Side-chain edits in a minibinder against a ferritin/DPS domain-containing protein

The target is a ferritin/DPS domain-containing protein from Bacillota.

Target sequence: MSLTSKEKSLLQENLNAEYLCIRKYKQYASMASDSKLKQVFTDLANKEQTHADTIKSILSQNNVNTQVLLENYADPQQDFSNMQNNLGLTDAQLLNDALSTEKHISGEYNTSVLESACPKIRKQLQHIQQEEQQHAETLFNEMKSRGWYNLS

Starting binder sequence: GKFDRVISLLRELASSIRDPDNRRLVERFIELVRSGNFGAVTLVLSVLVDTDVSPRDLKILLEIYEEMRKHVKGFTSASFRHIRDIVEERIR

This is the structural model for those sequences.
């Protein structure tokens, strides 16, 4: 199935966003002080890797070289593995940013779904968007149970 | 150095932010910039734009974003795009 130029561009942006999520959630797993939150972020990073693999597969099957995207996204600047207290981020700040990130990526997938011409690809993207909404629910529940979500 | 303007903008931001946790984060980021440790830029900016900051603080954050962009190599960064979109929507 041949992708349109618009579809290729959207999927490339979806892959970039997935790589952001993977890197962000791995860092948040390292930075979080609460052990349950470390596990939540680790699990989310693994789920985002699965999404990235799906997008890479779609792009590769349509002759788009995804290695260039990975190299261009790589942050050349810093190793975050020893970031405890380097930034001073609290668990509440990590959760709030993670929830905001999931809201953003879900909106990007909504556009990609609506612009898809191929029914099979559209269904794959719909499934990924549903999982991003489940990620947001997980993060919301962690914030709510800790009193860190502003409901008003 | 080449990050003097970024540090100046971060100091302006720190003096304007009222939330102690966010102010402390900005102050720590200044020390990382001074030591040449810039890897955290997108995380710090992402966290700050998601907090309840004033329209003036959002304008300062956008200016920091644009100045840091001059020093981050590569084609594009999803984190910078995410931050820019949030800031532009909120100060539109």
């Amino acid at each position: 199935m041949s992708l349109t130029s618009k579809e290729k561009s959207l999927l490339q942006e979806n892959l970039n966003a997935e790589y952001l999520c993977i890197r962000k959630y791995k860092q948040y797993a390292s930075m979080a002080s609460d052990s349950k939150l470390k596990q939540v972020f680790t699990d989310l990073a693994n789920k985002e890797q699965t999404h990235a693999d799906t997008i890479k597969s779609i792009l590769s099957q349509n002759n788009v070289n995804t290695q260039v995207l990975l190299e261009n996204y790589a942050d050349p600047q810093q190793d975050f593995s020893n970031m405890q207290n380097n930034l001073g981020l609290t668990d509440a700040q990590l959760l709030n940013d993670a929830l905001s990130t999931e809201k953003h990526i879900s909106g990007e997938y909504n556009t990609s779904v609506l612009e898809s011409a191929c029914p099979k690809i559209r269904k794959q993207l719909q499934h990924i968007q549903q999982e991003e909404q489940q990620h947001a629910e997980t993060l919301f529940n962690e914030m709510k149970s800790r009193g860190w979500y502003n409901l008003s | 150095g080449k990050f003097d303007r970024v540090i100046s903008l971060l100091r302006e931001l720190a003096s304007s932010i009222r939330d102690p946790d966010n102010r402390r984060l900005v102050e720590r980021f200044i020390e990382l910039v001074r030591s040449g440790n810039f890897g955290a830029v997108t995380l710090v900016l992402s966290v700050l734009v998601d907090t309840d900051v004033s329209p003036r603080d959002l304008k300062i954050l956008l200016e920091i974003y644009e100045e840091m962009r001059k020093h981050v190599k590569g084609f594009t960064s999803a984190s910078f795009r995410h931050i820019r979109d949030i800031v532009e929507e909120r100060i539109r």

All structures and effects on binding described here are computed rather than measured, and reflect how a structure prediction model judges the interface.

Round 1 makes the edit A78Y in helix 5 of the binder, and predicted binding is essentially unchanged. The starting design cannot be placed reliably on the target, so Ala78 has no contacts to compare. The new tyrosine lies against target Ala17 and His104, but this added surface brings no clear advantage, and the edit is not kept.

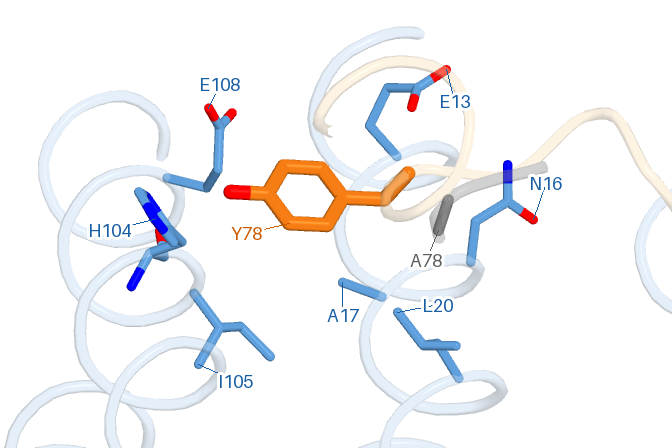
A78Y near target Ala17 and His104, with the old side chain in gray, the new one in orange and target residues in blue. Throughout, dashed lines are the polar contacts of just the one model drawn; some don't hold up in repeat predictions, and the text doesn't count them.

Round 2 tries F38N in helix 3, which scores about level with the starting design. A large aromatic side chain gives way to a small polar amide that only grazes target Gln78. So marginal a contact probably has little to contribute, and Phe38 stays.

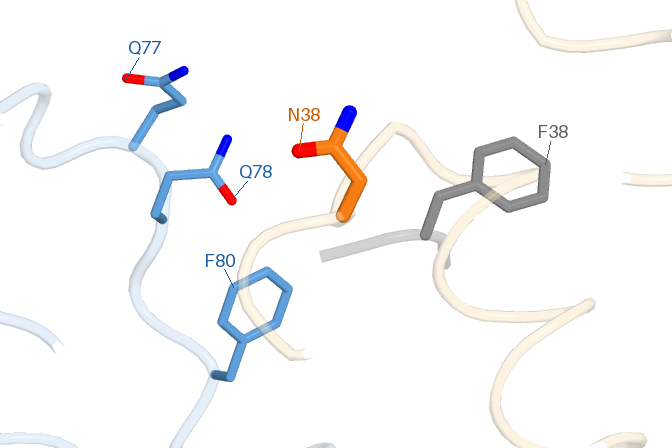
F38N with target Gln77, Gln78 and Phe80.

In round 3, the helix 3 edit L43W underperforms in silico. The binder's position on the target is uncertain with either residue, so contacts cannot explain the result. Tryptophan may simply be too bulky for this site. The starting design remains the best design so far.

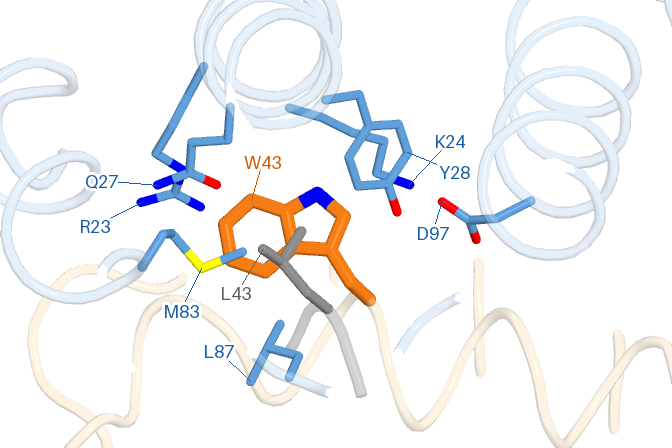
L43W with target residues including Lys24, Gln27 and Tyr28.

Round 4 introduces D50L, also in helix 3, and the variant scores far above the starting design. The binder now has a defined placement, with Leu50 resting against target Asn96, Asp97 and Ser100. An aspartate in that spot would put its negative charge beside that of target Asp97. Leucine plausibly removes this repulsion, and it can cover the carbon atoms of these polar residues without the cost of burying a charge of its own. D50L is carried forward.

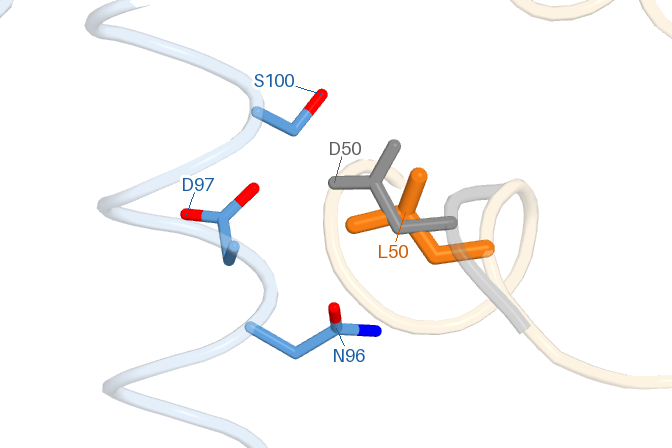
D50L with target Asn96, Asp97 and Ser100.

Round 5 makes S46I, one turn back along the same helix, and predicted binding is sharply reduced. Ser46 makes light contact with target Lys24 and Asp97. Isoleucine presses against Asp97 alone, and binder Ala40 loses its contact with target Leu87. A small hydroxyl group suits a place next to charged side chains, whereas a branched hydrocarbon cannot hydrogen bond to them and may nudge the helix out of position. Ser46 is retained.

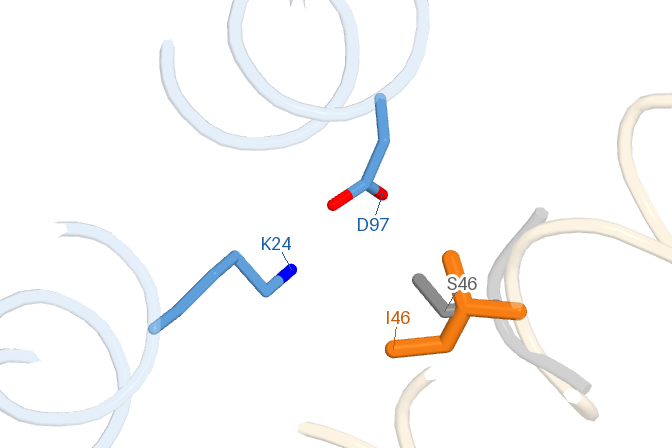
S46I with target Lys24 and Asp97.

Round 6 combines two loop edits, G36L and G74N, and the pair is predicted to be harmless but of no benefit. Binder position 36 has no consistent contact with the target as either glycine or leucine. Binder Gly74 brushes target Arg23, and asparagine adds only a similarly faint contact with target Ala74. Both positions appear peripheral, and neither edit is kept.

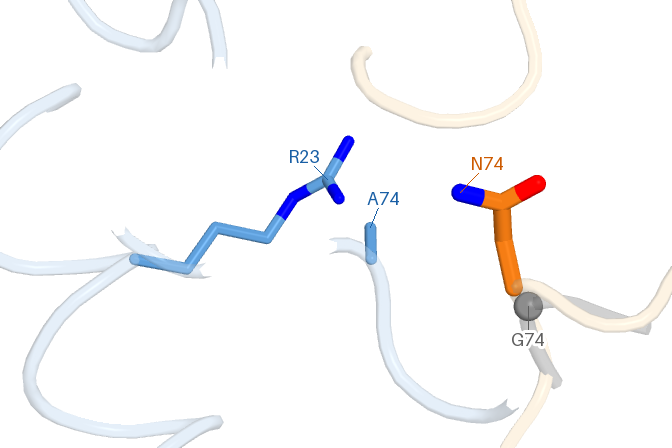
G74N with target Arg23 and Ala74.

With G39D in helix 3, the round 7 variant outperforms the best design so far in silico. Gly39 offers only a backbone hydrogen bond to target Gln78. Aspartate also hydrogen bonds to Gln78, and it adds a salt bridge with target Arg23 and contact with target Phe80. The charge pairing is a likely source of the gain: aspartate faces a positive partner here, whereas at binder position 50 it would face a negative one. G39D is carried forward alongside D50L.

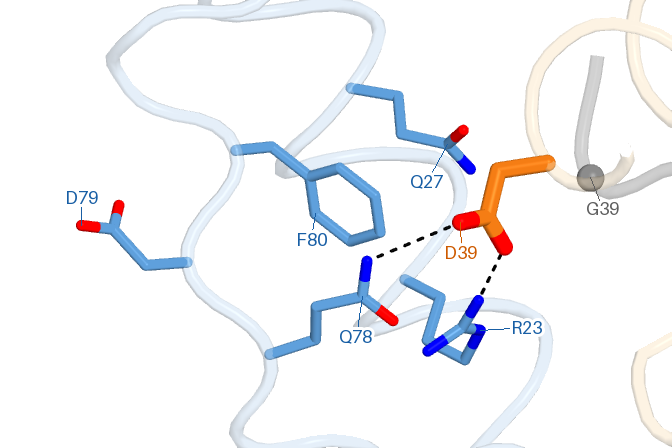
G39D with target residues including Arg23, Gln78 and Phe80.

Round 8 places T76Y in the loop before helix 5, with no appreciable change in predicted binding. Thr76 sits against target Tyr73 and Ala74. Tyrosine keeps the Ala74 contact, exchanges Tyr73 for target Leu20 and hydrogen bonds to target Arg23. The new interactions seem to be worth about as much as the old, and the edit is set aside.

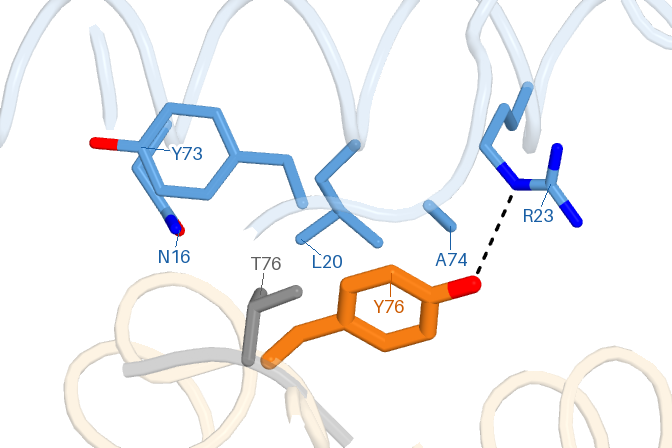
T76Y with target Leu20, Arg23, Tyr73 and Ala74.

Round 9 tests T76I at the same position, and it too scores about level with the best design so far. Isoleucine contacts target Leu20 and Ala74 in place of threonine's Tyr73 and Ala74. Elsewhere, binder Ser79 gains contact with target Leu20, while binder Asp39 loses its hydrogen bond to target Gln78 and binder Arg81 its salt bridge with target Glu13. The loop appears to accept quite different side chains without favoring any, and Thr76 stays.

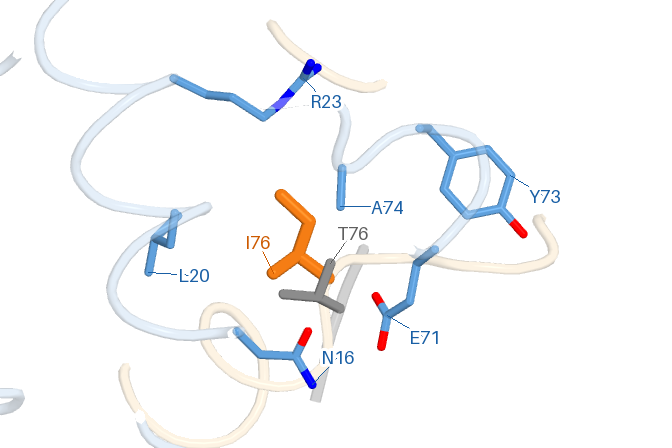
T76I with target residues including Leu20, Tyr73 and Ala74.

The round 10 edit, L25A in helix 2, is predicted to be harmful. Leu25 makes a hydrophobic contact with Leu89 in a target loop, which the much shorter alanine does not maintain. Binder Asp39 also loses touch with target Phe80. New contacts from binder Arg28 to target Asn86 and from binder Leu50 to target Asn96 evidently do not compensate, which suggests that the pairing of the two leucines matters. Leu25 is retained.

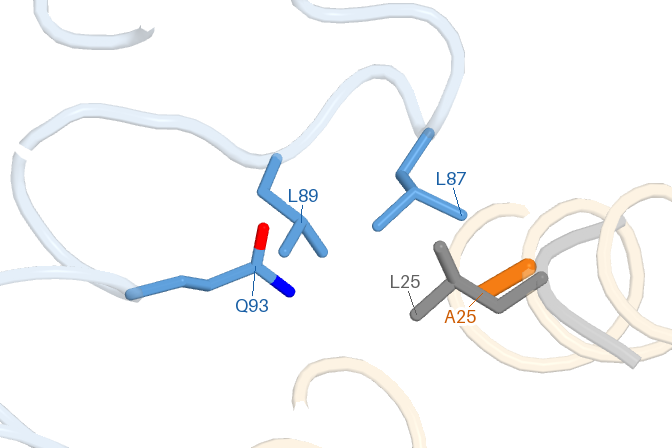
L25A with target Leu87, Leu89 and Gln93.

Round 11 returns to helix 5 with A78V and leaves predicted binding about where it is. Ala78 now nestles against target Asn16, Ala17 and Leu20, and valine keeps only the first two. Binder Ser77 loses a hydrogen bond to target Asn16, while binder Leu50 gains contact with target Asn96. The extra bulk seems to be absorbed by small adjustments, and the edit is not kept.

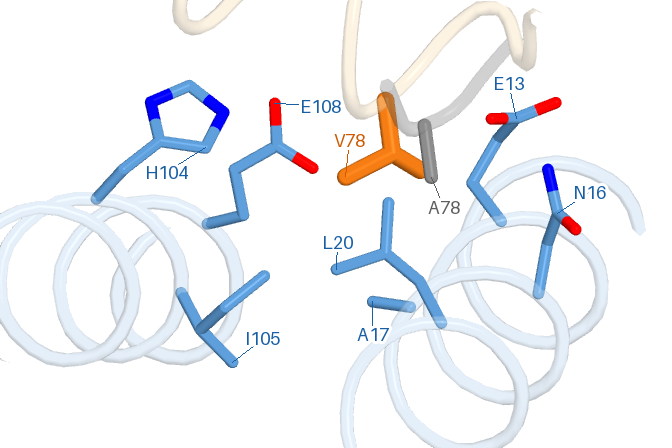
A78V with target residues including Asn16, Ala17 and Leu20.

In round 12, L32I in helix 2 is predicted to be harmless. Leucine and isoleucine both lie against target Leu87, as might be expected of hydrophobic side chains of equal size. The salt bridge from binder Arg81 to target Glu13 drops out without a noticeable penalty. With nothing gained, Leu32 stays.

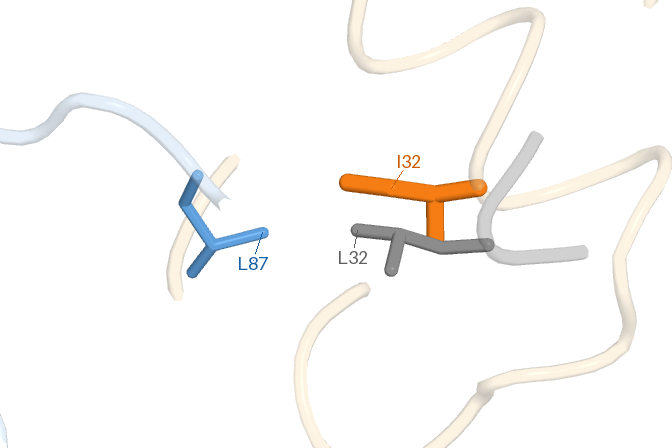
L32I with target Leu87.

Round 13 makes S79L in helix 5, and the variant is expected to be neither a stronger nor a weaker binder. Ser79 only skims target Leu20, whereas leucine meets it more fully. Bringing two hydrophobic side chains together is usually favorable, so the contacts do not explain the lack of gain. The edit is not carried forward.

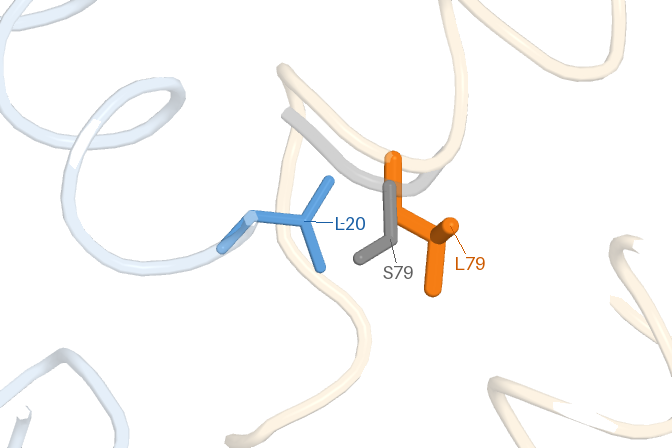
S79L with target Leu20.

Round 14 pairs A78T with R81M in helix 5, and the variant scores below the best design so far. Threonine gives up alanine's contacts with target Asn16, Ala17 and Leu20 and touches target Glu108 instead. Arg81 forms salt bridges with target Glu13 and Glu108, while the uncharged methionine finds no lasting partner. Valine, which resembles threonine in shape, is tolerated at position 78, so the lost charge is a reasonable suspect. Neither edit is tested alone, however, and the blame cannot be assigned. Both are dropped.

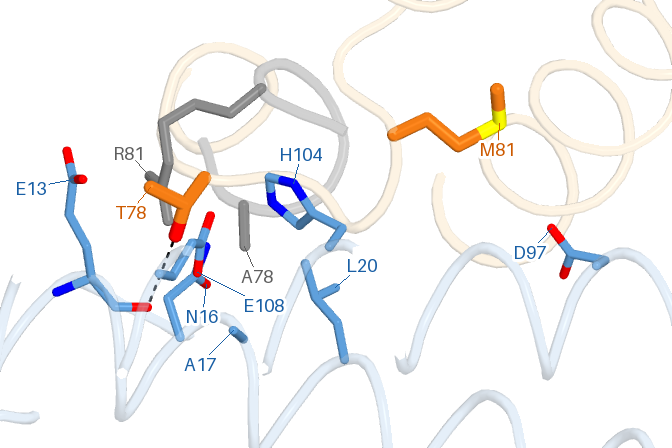
A78T and R81M with target residues including Glu13, Asn16, Ala17, Leu20 and Glu108.

In round 15, D39L in helix 3 is expected to give a weaker binder. Leucine lies against target Arg23 and Gln27, but it forfeits aspartate's salt bridge with Arg23, its hydrogen bond to target Gln78 and its contact with target Phe80. Binder Leu43 also parts from target Met31. Since aspartate scores above both glycine and leucine, this site seems to reward charge and hydrogen bonding more than the filling of space. Asp39 is retained.

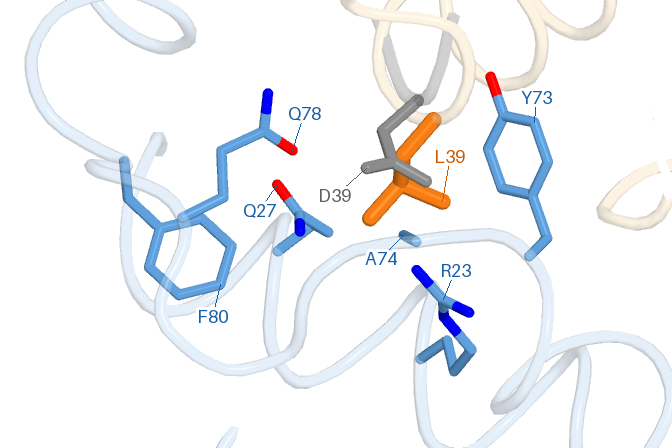
D39L with target Arg23, Gln27, Gln78 and Phe80.

Round 16 combines F29I in helix 2 with T51E in the loop after helix 3, and predicted binding is improved. Binder position 29 has no persistent target contact before or after. Thr51 has none either, but the longer glutamate reaches target Gln93 and hydrogen bonds to it. Binder Leu50 and Ser79 gain contacts with target Asn96 and Leu20, respectively, while binder Asp39 loses target Phe80. The new hydrogen bond may help, and isoleucine may alter how the binder's helices settle together, but the two effects cannot be separated. Both edits are carried forward.

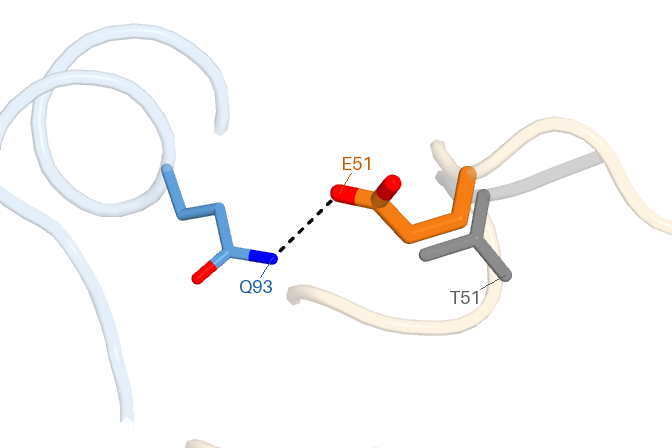
T51E with target Gln93.

The best design of the series carries F29I, G39D, D50L and T51E. It scores far above the starting design, and its interface is predicted with confidence.

Final binder sequence: GKFDRVISLLRELASSIRDPDNRRLVERIIELVRSGNFDAVTLVLSVLVLEDVSPRDLKILLEIYEEMRKHVKGFTSASFRHIRDIVEERIR

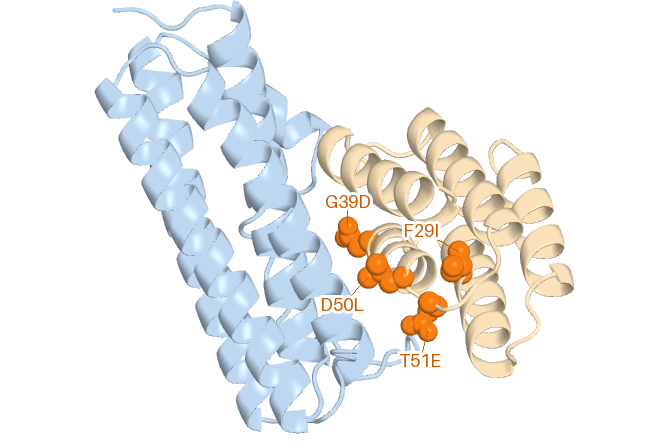
The whole final complex, with the target in pale blue, the binder in pale orange and the side chains that differ from the start as orange spheres.

Against this target, the predictions favor a helix 3 whose side chains match their local surroundings. Position 50 does much better with leucine than with aspartate beside target Asp97. Position 39 prefers an acidic residue facing target Arg23, and position 46 a small polar one, with serine hydrogen bonding to target Lys24 and Asp97 in the final model. Between them, binder Leu43 lies across target Lys24, Gln27, Tyr28 and Met31. The target's loop residues Leu87 and Leu89 are covered by a nonpolar patch made of binder Leu25, Leu32, Ala40, Val44 and Val47. Binder Glu51, which reaches target Gln93, is favored in combination with Ile29.

Helix 5 supplies the other main part of the modelled interface. Binder Arg81 pairs with target Glu13 and Glu108, binder Ala78 fits against target Asn16 and Ala17, and binder His82 and Asp85, which no round tests, meet target His104. The predictions argue against aspartate at binder position 50, a bulky hydrophobic residue at 46 or 39, shortening Leu25, and replacing Ala78 and Arg81 together with threonine and methionine. Tryptophan at 43 is also disfavored, though it is tried only in the starting design. The larger side chains tried at 36, 74, 76 and 79 are tolerated without predicted gain, so matching charge and size at the central positions appears to count for more than adding contact elsewhere.